# Designing a minibinder for a Flavobacterium TonB C-terminal domain-containing protein

The target is a TonB C-terminal domain-containing protein from Flavobacterium.

Target sequence: MASCQKENKKPAIVNPPLKVEKKSPEKTALEYKVDENDKEIYNSPLVDSLPKYSGGMDKFHVFLKKNYVAPKEAVKNEAYGGVFVNFVIEKDGSLSDIKVLRDFGYKSGEELVRVLKLSPNWKPAIKDGYRVRCLYSVPFYVQ

Starting binder sequence: LQEEIDKLRQMANYYEAIGSTSPHKLSVGFAAAVQFYLKHKDELTPEQDRQAISVIYQFAGLVKKAAARFN

A model of the two together, with the target as the first chain:
């Protein structure tokens, strides 16, 4: 009955940073620092946290579908296809340097550029504790 | 460079095989394939160029399929 509360556990000789603190509550991207001297545009595999449309990429595709107006000449000719674009998500989440990689004619790419310019700011990419510029690419298929 | 193309193809094939994959993961794969191609296109052999383009279109098709589920 006399319980020996002897813990013979050998002392945990832990020298390294004893405790990486637990993940804090999810930190918003805007709380991360900016290095104004880092002008690099990072490819998405190189970042620690990817840029993301507010509410998720599902909502981004809904945003594209909702705002895209198929060009009249494409509709008249029953033309359809994919439009591939490349753009930069800036450190503040704004979209810049929007370039059409391919379209299917009828200025279908120009219309996607117009729609992307309507986008609200995204969550910017994070790398090494900093907000960074990140390249993003998207395909959009016109009906 | 061939190794990266093979990795991208493996990723696309994996997502295609498991079927229902989130638009987020597919969009990341598409972006990675495009970014790889644009970065290295002047260094690719003609065969590697065709392979990289094929992977880009494979991802694009997967995104299209996944996006069709949204309203």
């Amino acid at each position: 009955m006399a319980s020996c509360q002897k813990e013979n556990k050998k002392p945990a000789i832990v020298n390294p940073p004893l405790k990486v603190e637990k993940k804090s509550p999810e930190k918003t991207a805007l709380e991360y620092k900016v290095d104004e001297n880092d002008k690099e545009i990072y490819n998405s595999p190189l970042v620690d946290s990817l840029p993301k449309y507010s509410g998720g990429m599902d909502k981004f595709h809904v945003f594209l579908k909702k705002n895209y107006v198929a060009p009249k000449e494409a509709v008249k000719n029953e033309a359809y296809g994919g439009v591939f674009v490349n753009f930069v998500i800036e450190k503040d989440g704004s979209l810049s340097d929007i370039k059409v990689l391919r379209d299917f004619g009828y200025k279908s790419g120009e219309e996607l550029v117009r729609v992307l310019k309507l986008s609200p700011n995204w969550k910017p990419a994070i790398k090494d504790g900093y907000r960074v510029r990140c390249l993003y690419s998207v395909p959009f298929y016109v009906q | 460079l061939q190794e990266e193309i093979d990795k991208l193809r493996q990723m696309a094939n994996y997502y295609e095989a498991i079927g229902s994959t989130s638009p987020h993961k597919l969009s990341v794969g598409f972006a990675a394939a495009v970014q790889f191609y644009l970065k290295h296109k002047d260094e690719l052999t003609p065969e590697q160029d065709r392979q990289a383009i094929s992977v880009i279109y494979q991802f694009a098709g997967l995104v299209k399929k996944a996006a069709a589920r949204f309203n």

All structures and binding effects described here are computed predictions, not measurements.

## Helix 2 and the binder's C-terminal end

Round 1. What does Val28→Ile + Asn71→Val do to the starting binder?

Prediction: The variant scores about level with the start, which remains the baseline. On binder helix 2, Ile28 rests against target Leu50 as valine does, so its extra carbon finds no new partner. The binder's terminal residue 71 only grazes the target in either form.

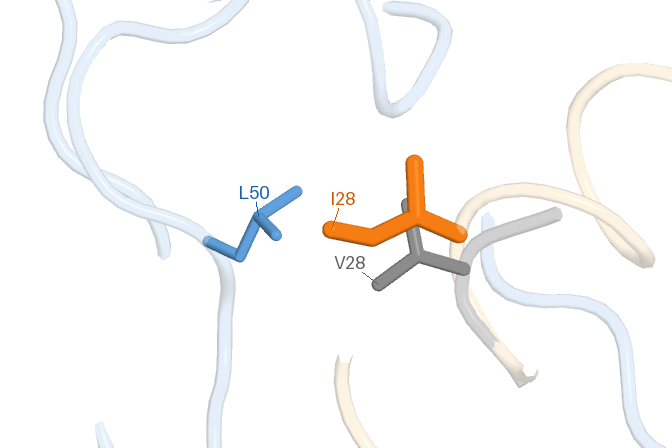
Val28→Ile beside target Leu50, with the old side chain gray, the new one orange and the target blue. Dashes in these pictures mark polar contacts in a single prediction; the description keeps to bonds found in a majority of the models.

Round 2. How does Gln35→Leu + Lys64→Trp fare?

Prediction: It is a far poorer predicted binder. In the baseline, Gln35 on binder helix 2 hydrogen-bonds to target Ser44 and the backbone of Leu135, while Lys64 on binder helix 3 lies against target Tyr141. The variant cannot be placed reliably. Leucine's inability to make those bonds may contribute, as may tryptophan's bulk.

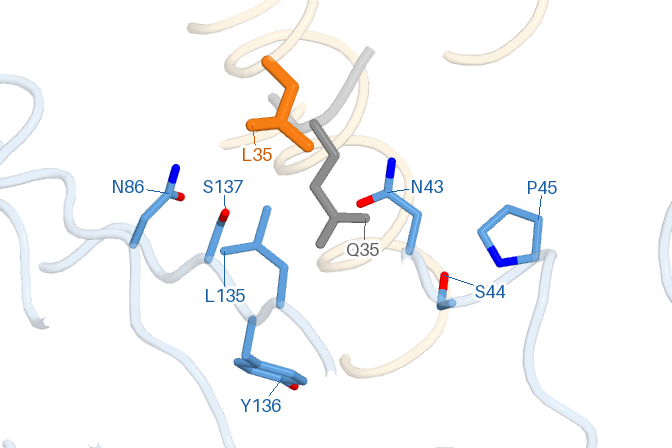
Gln35→Leu among target Asn43, Ser44 and Leu135.

Round 3. What about Lys64→Tyr alone?

Prediction: It scores below the baseline. Binder Lys64 contacts target Tyr141, but with tyrosine no dependable bound arrangement emerges. An aromatic neighbor on the target is no guarantee that adding a ring will help.

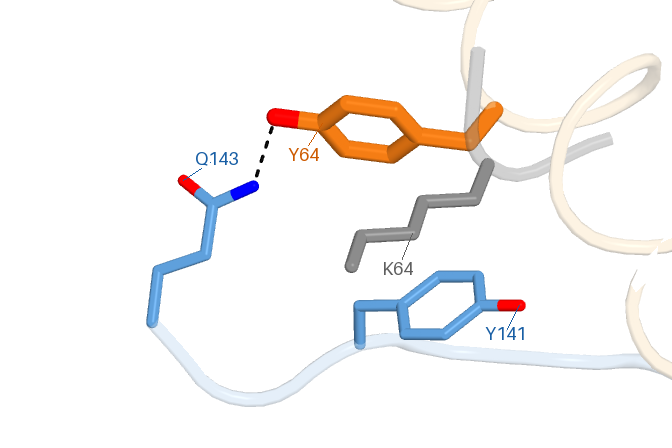
Lys64→Tyr near target Tyr141 and Gln143.

Round 4. What follows from Phe70→Thr?

Prediction: Computed binding is essentially unchanged, and the baseline stays. At the end of binder helix 3, both side chains touch target Asp58, suggesting that this contact does not require a large ring.

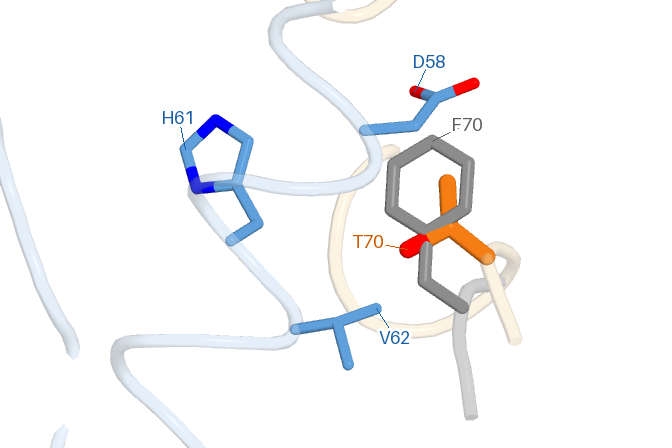
Phe70→Thr beside target Asp58, His61 and Val62.

## Along the face of helix 2

Round 5. What is the effect of His24→Glu?

Prediction: It is predicted to boost binding and becomes the baseline. Binder His24 leans on target Leu50 and Met57. Glutamate gives up Leu50, keeps Met57 and adds a hydrogen bond to that residue's backbone. Met57 begins a target helix, where exposed backbone NH groups generally welcome a carboxylate. That bond plausibly outweighs repulsion from nearby target Asp58.

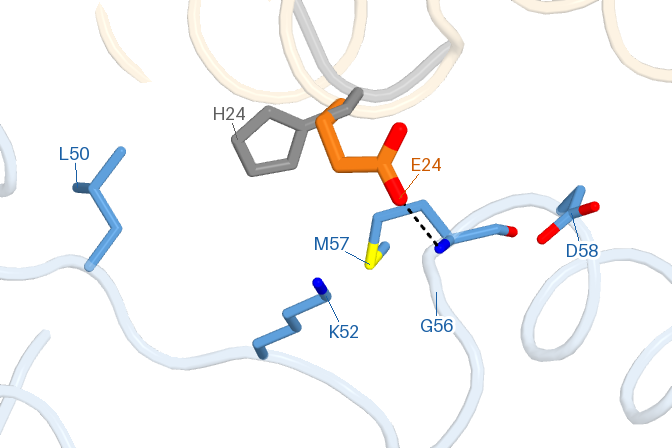
His24→Glu with target Leu50, Met57 and Asp58.

Round 6. How does Glu24→Leu + Val34→Gln compare?

Prediction: The pair is predicted to diminish binding. Binder position 24 loses its hold on target Met57, position 34 leaves target Ser137, and the binder sits differently. Leucine's side chain cannot accept a hydrogen bond, and glutamine is longer and more polar than valine, so either mutation could be responsible.

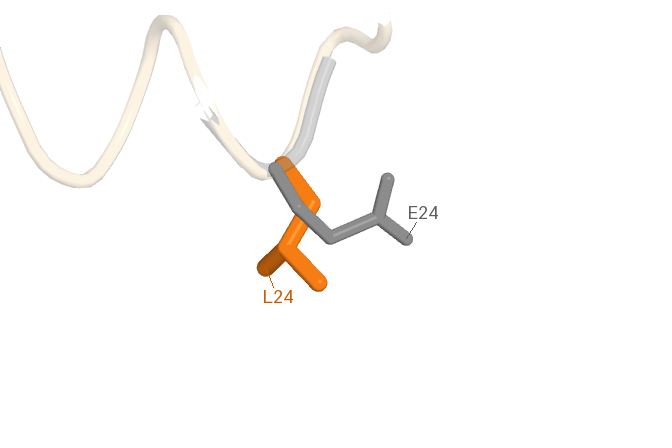
Glu24→Leu, with the old binder superimposed on the variant.

Round 7. What happens with Ser27→Asp + Phe30→Gln?

Prediction: This is a poorer predicted binder. In the baseline, binder Ser27 only skims the target, but Phe30 spreads across target strand residues Phe84, Ser137, Val138 and Pro139. The variant's placement is uncertain. Glutamine probably covers this largely nonpolar patch less well, though the new charge at 27 may also matter.

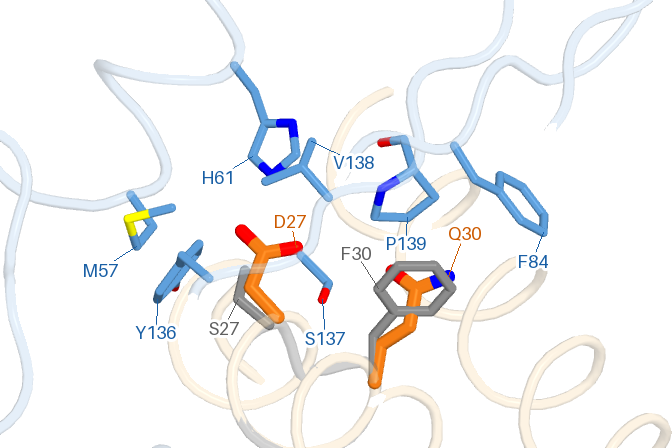
Ser27→Asp + Phe30→Gln laid onto the baseline pose, near target Phe84, Tyr136 and Pro139.

## Helix 3 and its neighbors on helix 2

Round 8. What does Phe70→His do?

Prediction: It is predicted to destabilize the complex greatly. Binder Phe70 meets target Asp58 and His61 in this baseline, whereas the histidine variant has no trustworthy bound model. Since the smaller, polar threonine is tolerated in round 4, neither lost bulk nor polarity alone accounts for this, and the contacts leave it unexplained.

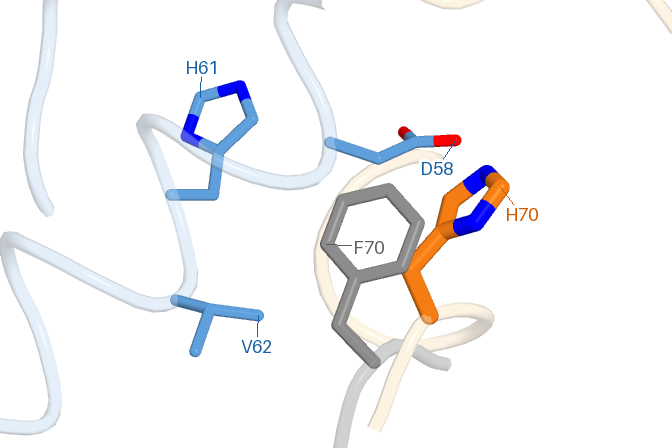
Phe70→His beside target Asp58, His61 and Val62.

Round 9. How does Lys64→Phe fare?

Prediction: It scores on a par with the baseline and is not kept. Binder Phe64 retains target Tyr141 and also reaches Pro139 and Phe140. However, the binder shifts, and its Glu24 loses the bond to target Met57 while moving away from Asp58. Gains and losses may cancel. Why tyrosine fares worse in round 3 is unclear, as both its hydroxyl and the baseline differ.

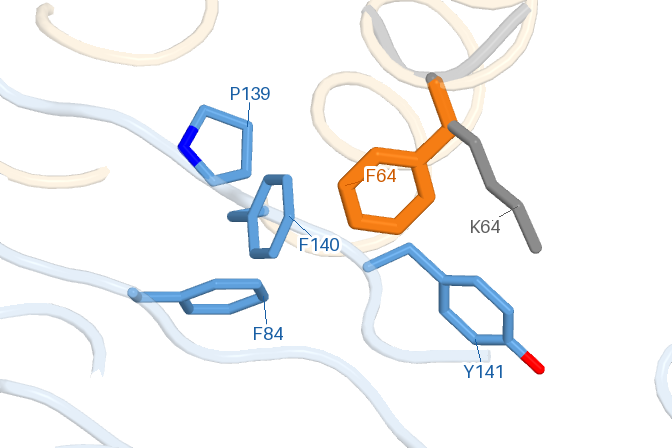
Lys64→Phe near target Pro139, Phe140 and Tyr141, with the old binder superimposed on the variant.

Round 10. What comes of Val34→Gln + Ile56→Trp?

Prediction: The variant scores far below the baseline. Binder Val34 sits against target Ser137, and Ile56 on binder helix 3 brushes target Phe84. With both enlarged, no reliable complex emerges, perhaps because they crowd the target's strands. Gln34 also appears in round 6, but neither round isolates it.

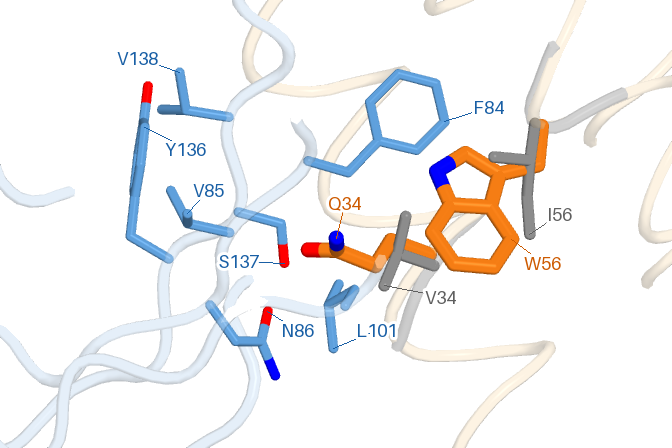
Val34→Gln + Ile56→Trp laid onto the baseline pose, near target Phe84, Asn86 and Ser137.

Round 11. What about Glu24→Arg + Ala31→Leu?

Prediction: These mutations are predicted to diminish binding. In the baseline, binder Glu24 bonds to target Met57, and binder Ala31 lightly touches target Ser44 and Ser137. The variant docks differently, with neither new residue in lasting contact. Arginine's side chain cannot replace a hydrogen-bond acceptor, and leucine may need more room than position 31 offers.

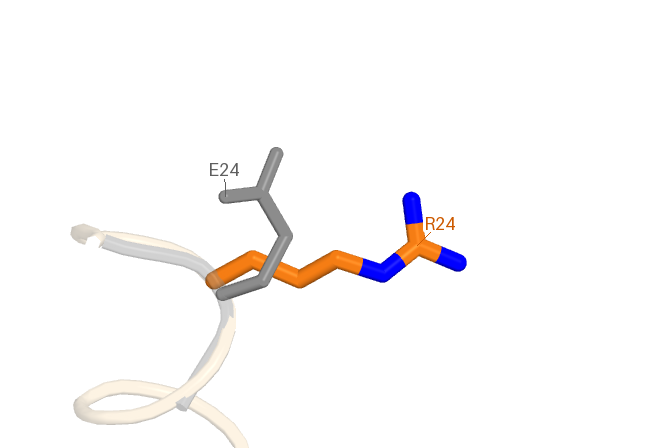
Glu24→Arg, with the old binder superimposed on the variant.

Round 12. What is the effect of Ala60→Ile?

Prediction: The result is a poorer predicted binder. Ala60 on binder helix 3 nestles among target Phe84, Pro139 and Tyr141, while the isoleucine variant has no well-defined placement. A methyl group seems to fit between these rings, where a larger, branched side chain could push the helix away.

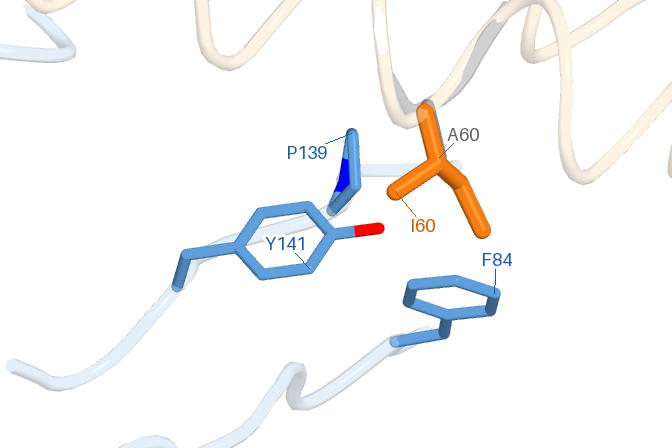
Ala60→Ile laid onto the baseline pose, among target Phe84, Pro139 and Tyr141.

## Against the target helix from Met57 to Lys65

Round 13. How does Pro23→Arg + Val28→Ser compare?

Prediction: It is predicted to diminish binding sharply. On binder helix 2, Pro23 contacts target Met57 and Asp58, and binder Val28 covers target Leu50. The variant cannot be positioned with confidence. Both mutations replace nonpolar side chains with polar ones, so lost hydrophobic contact at either site is a plausible cause.

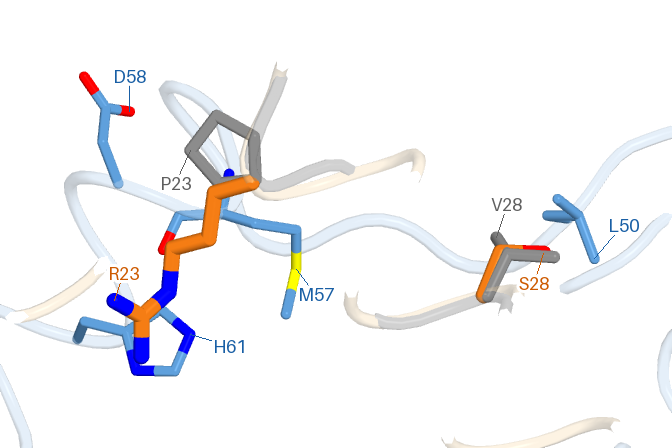
Pro23→Arg + Val28→Ser laid onto the baseline pose, near target Leu50, Met57 and Asp58.

Round 14. What happens with Gln10→Arg + Pro23→Leu?

Prediction: This is a far better predicted binder, and both mutations enter the baseline. Binder Leu23 keeps proline's contacts with target Met57 and Asp58 and extends to His61. Elsewhere, binder Arg69 gains a salt bridge to target Asp58, binder Phe70 reaches target Val62, and binder Glu24 no longer lies near Asp58's like charge. Position 10 on binder helix 1 has no consistent target contact before or after, making leucine the likelier contributor, although it is not tested alone.

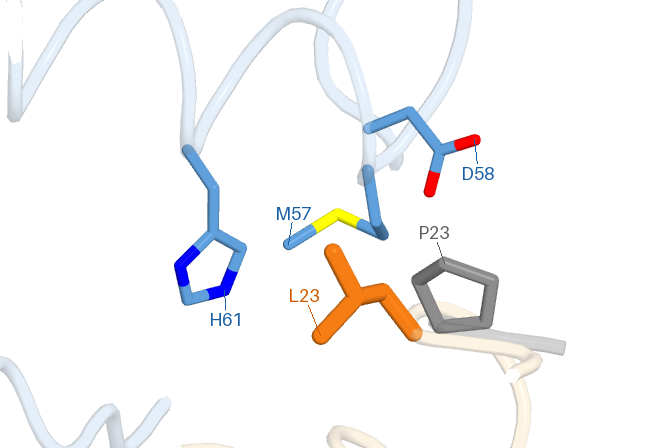
Pro23→Leu with target Met57, Asp58 and His61.

Round 15. What follows from Leu23→Val + Phe30→His?

Prediction: The pair scores far below the baseline. Binder Leu23 spans target Met57, Asp58 and His61, and binder Phe30 covers the target patch around Phe84 and Pro139. No convincing bound arrangement remains after the swap. Valine's shorter reach and histidine's more polar ring could each weaken the modelled interface.

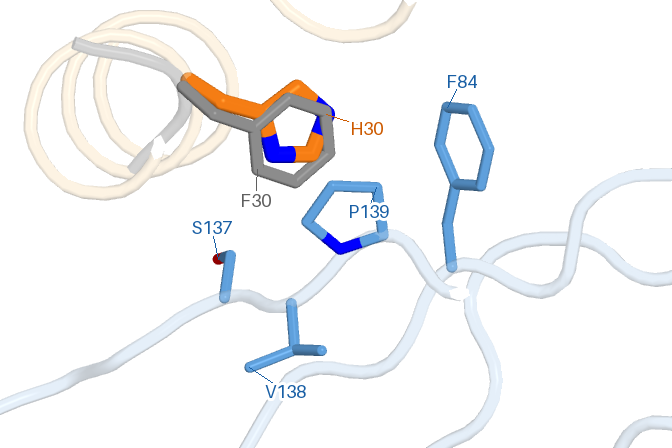
Phe30→His beside target Phe84, Ser137, Val138 and Pro139.

Round 16. What does Glu24→Asp + Phe70→Leu do?

Prediction: It is predicted to stabilize the complex, and both mutations are carried forward. Going into this round, binder Glu24 touches target Met57 and forms a salt bridge with target Lys52. The shorter aspartate trades that bridge for a hydrogen bond to the Met57 backbone. Binder Leu70 preserves phenylalanine's contacts with target Asp58 and Val62. Binder Ser27 also settles against target Met57, while binder Arg69 loses its salt bridge. A closer fit at the start of the target helix may explain the gain, but neither mutation can take sole credit.

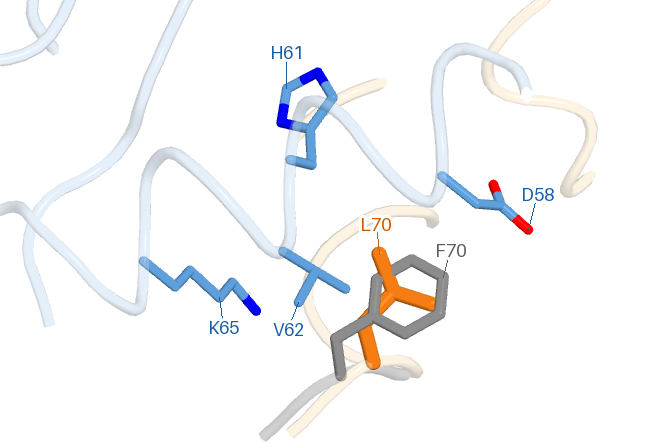
Phe70→Leu beside target Asp58, His61, Val62 and Lys65.

Round 17. How does Ala68→Gln + Leu70→Gly fare?

Prediction: It scores below the baseline. Binder position 68 merely exchanges a glancing contact with target Lys65 for one with Gln143. Binder Gly70 loses leucine's contacts with target Asp58 and Val62. That loss, together with glycine's tendency to loosen helices, is a likely explanation, though the pair is not separated.

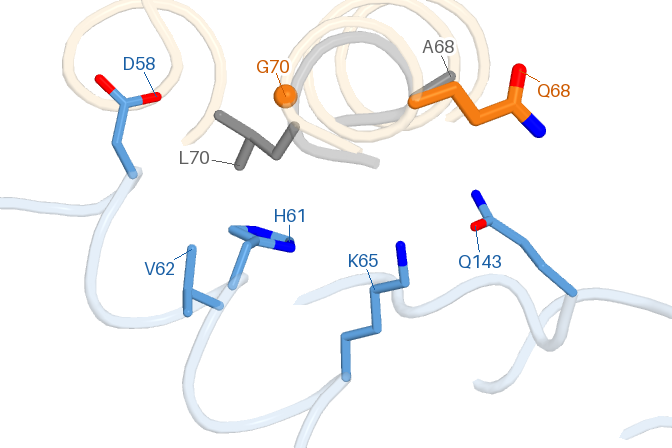
Ala68→Gln + Leu70→Gly near target Asp58, Val62, Lys65 and Gln143.

## What this target wants from a binder

The best design is that of round 16, a far better predicted binder than the start, with a confidently modelled interface. It carries Gln10→Arg + Pro23→Leu + His24→Asp + Phe70→Leu.

Final binder sequence: LQEEIDKLRRMANYYEAIGSTSLDKLSVGFAAAVQFYLKHKDELTPEQDRQAISVIYQFAGLVKKAAARLN

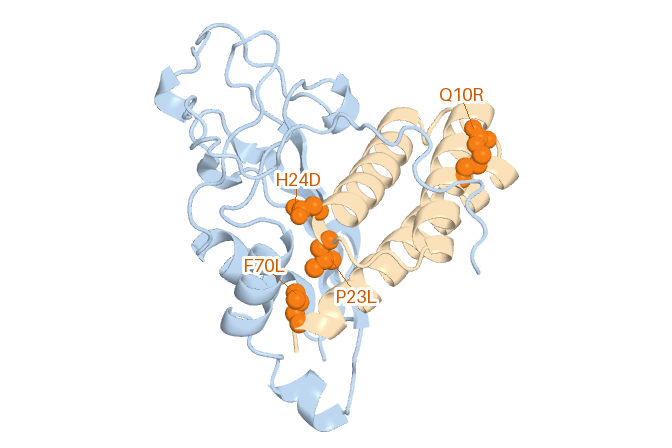
The whole final complex, with the target pale blue, the binder pale orange and side chains that differ from the start as orange spheres.

Against the target helix beginning at Met57, the predictions favor an acidic hydrogen-bond acceptor at binder position 24 and a nonpolar side chain with leucine's reach at 23. Binder position 70 accommodates leucine, phenylalanine or threonine, and either valine or isoleucine at 28 covers target Leu50.

Across the target's strands, the favored designs keep binder Phe30 and a small Ala60 against target Phe84 and Pro139, with compact side chains at binder positions 31 and 34. Binder Gln35 supplies hydrogen bonds to target Ser44 and Leu135, and binder Tyr57, which is never varied, bonds to target Arg102. Lysine or phenylalanine at binder position 64 suits target Tyr141.

The clearest things to avoid in the binder are Ile60, Tyr64 and His70, each predicted to diminish binding on its own. Paired mutations also argue, less decisively, against polar replacements at 28 and 30, extra bulk at 31, 34 and 56, glycine at 70, and removing the hydrogen-bonding groups at 24 and 35.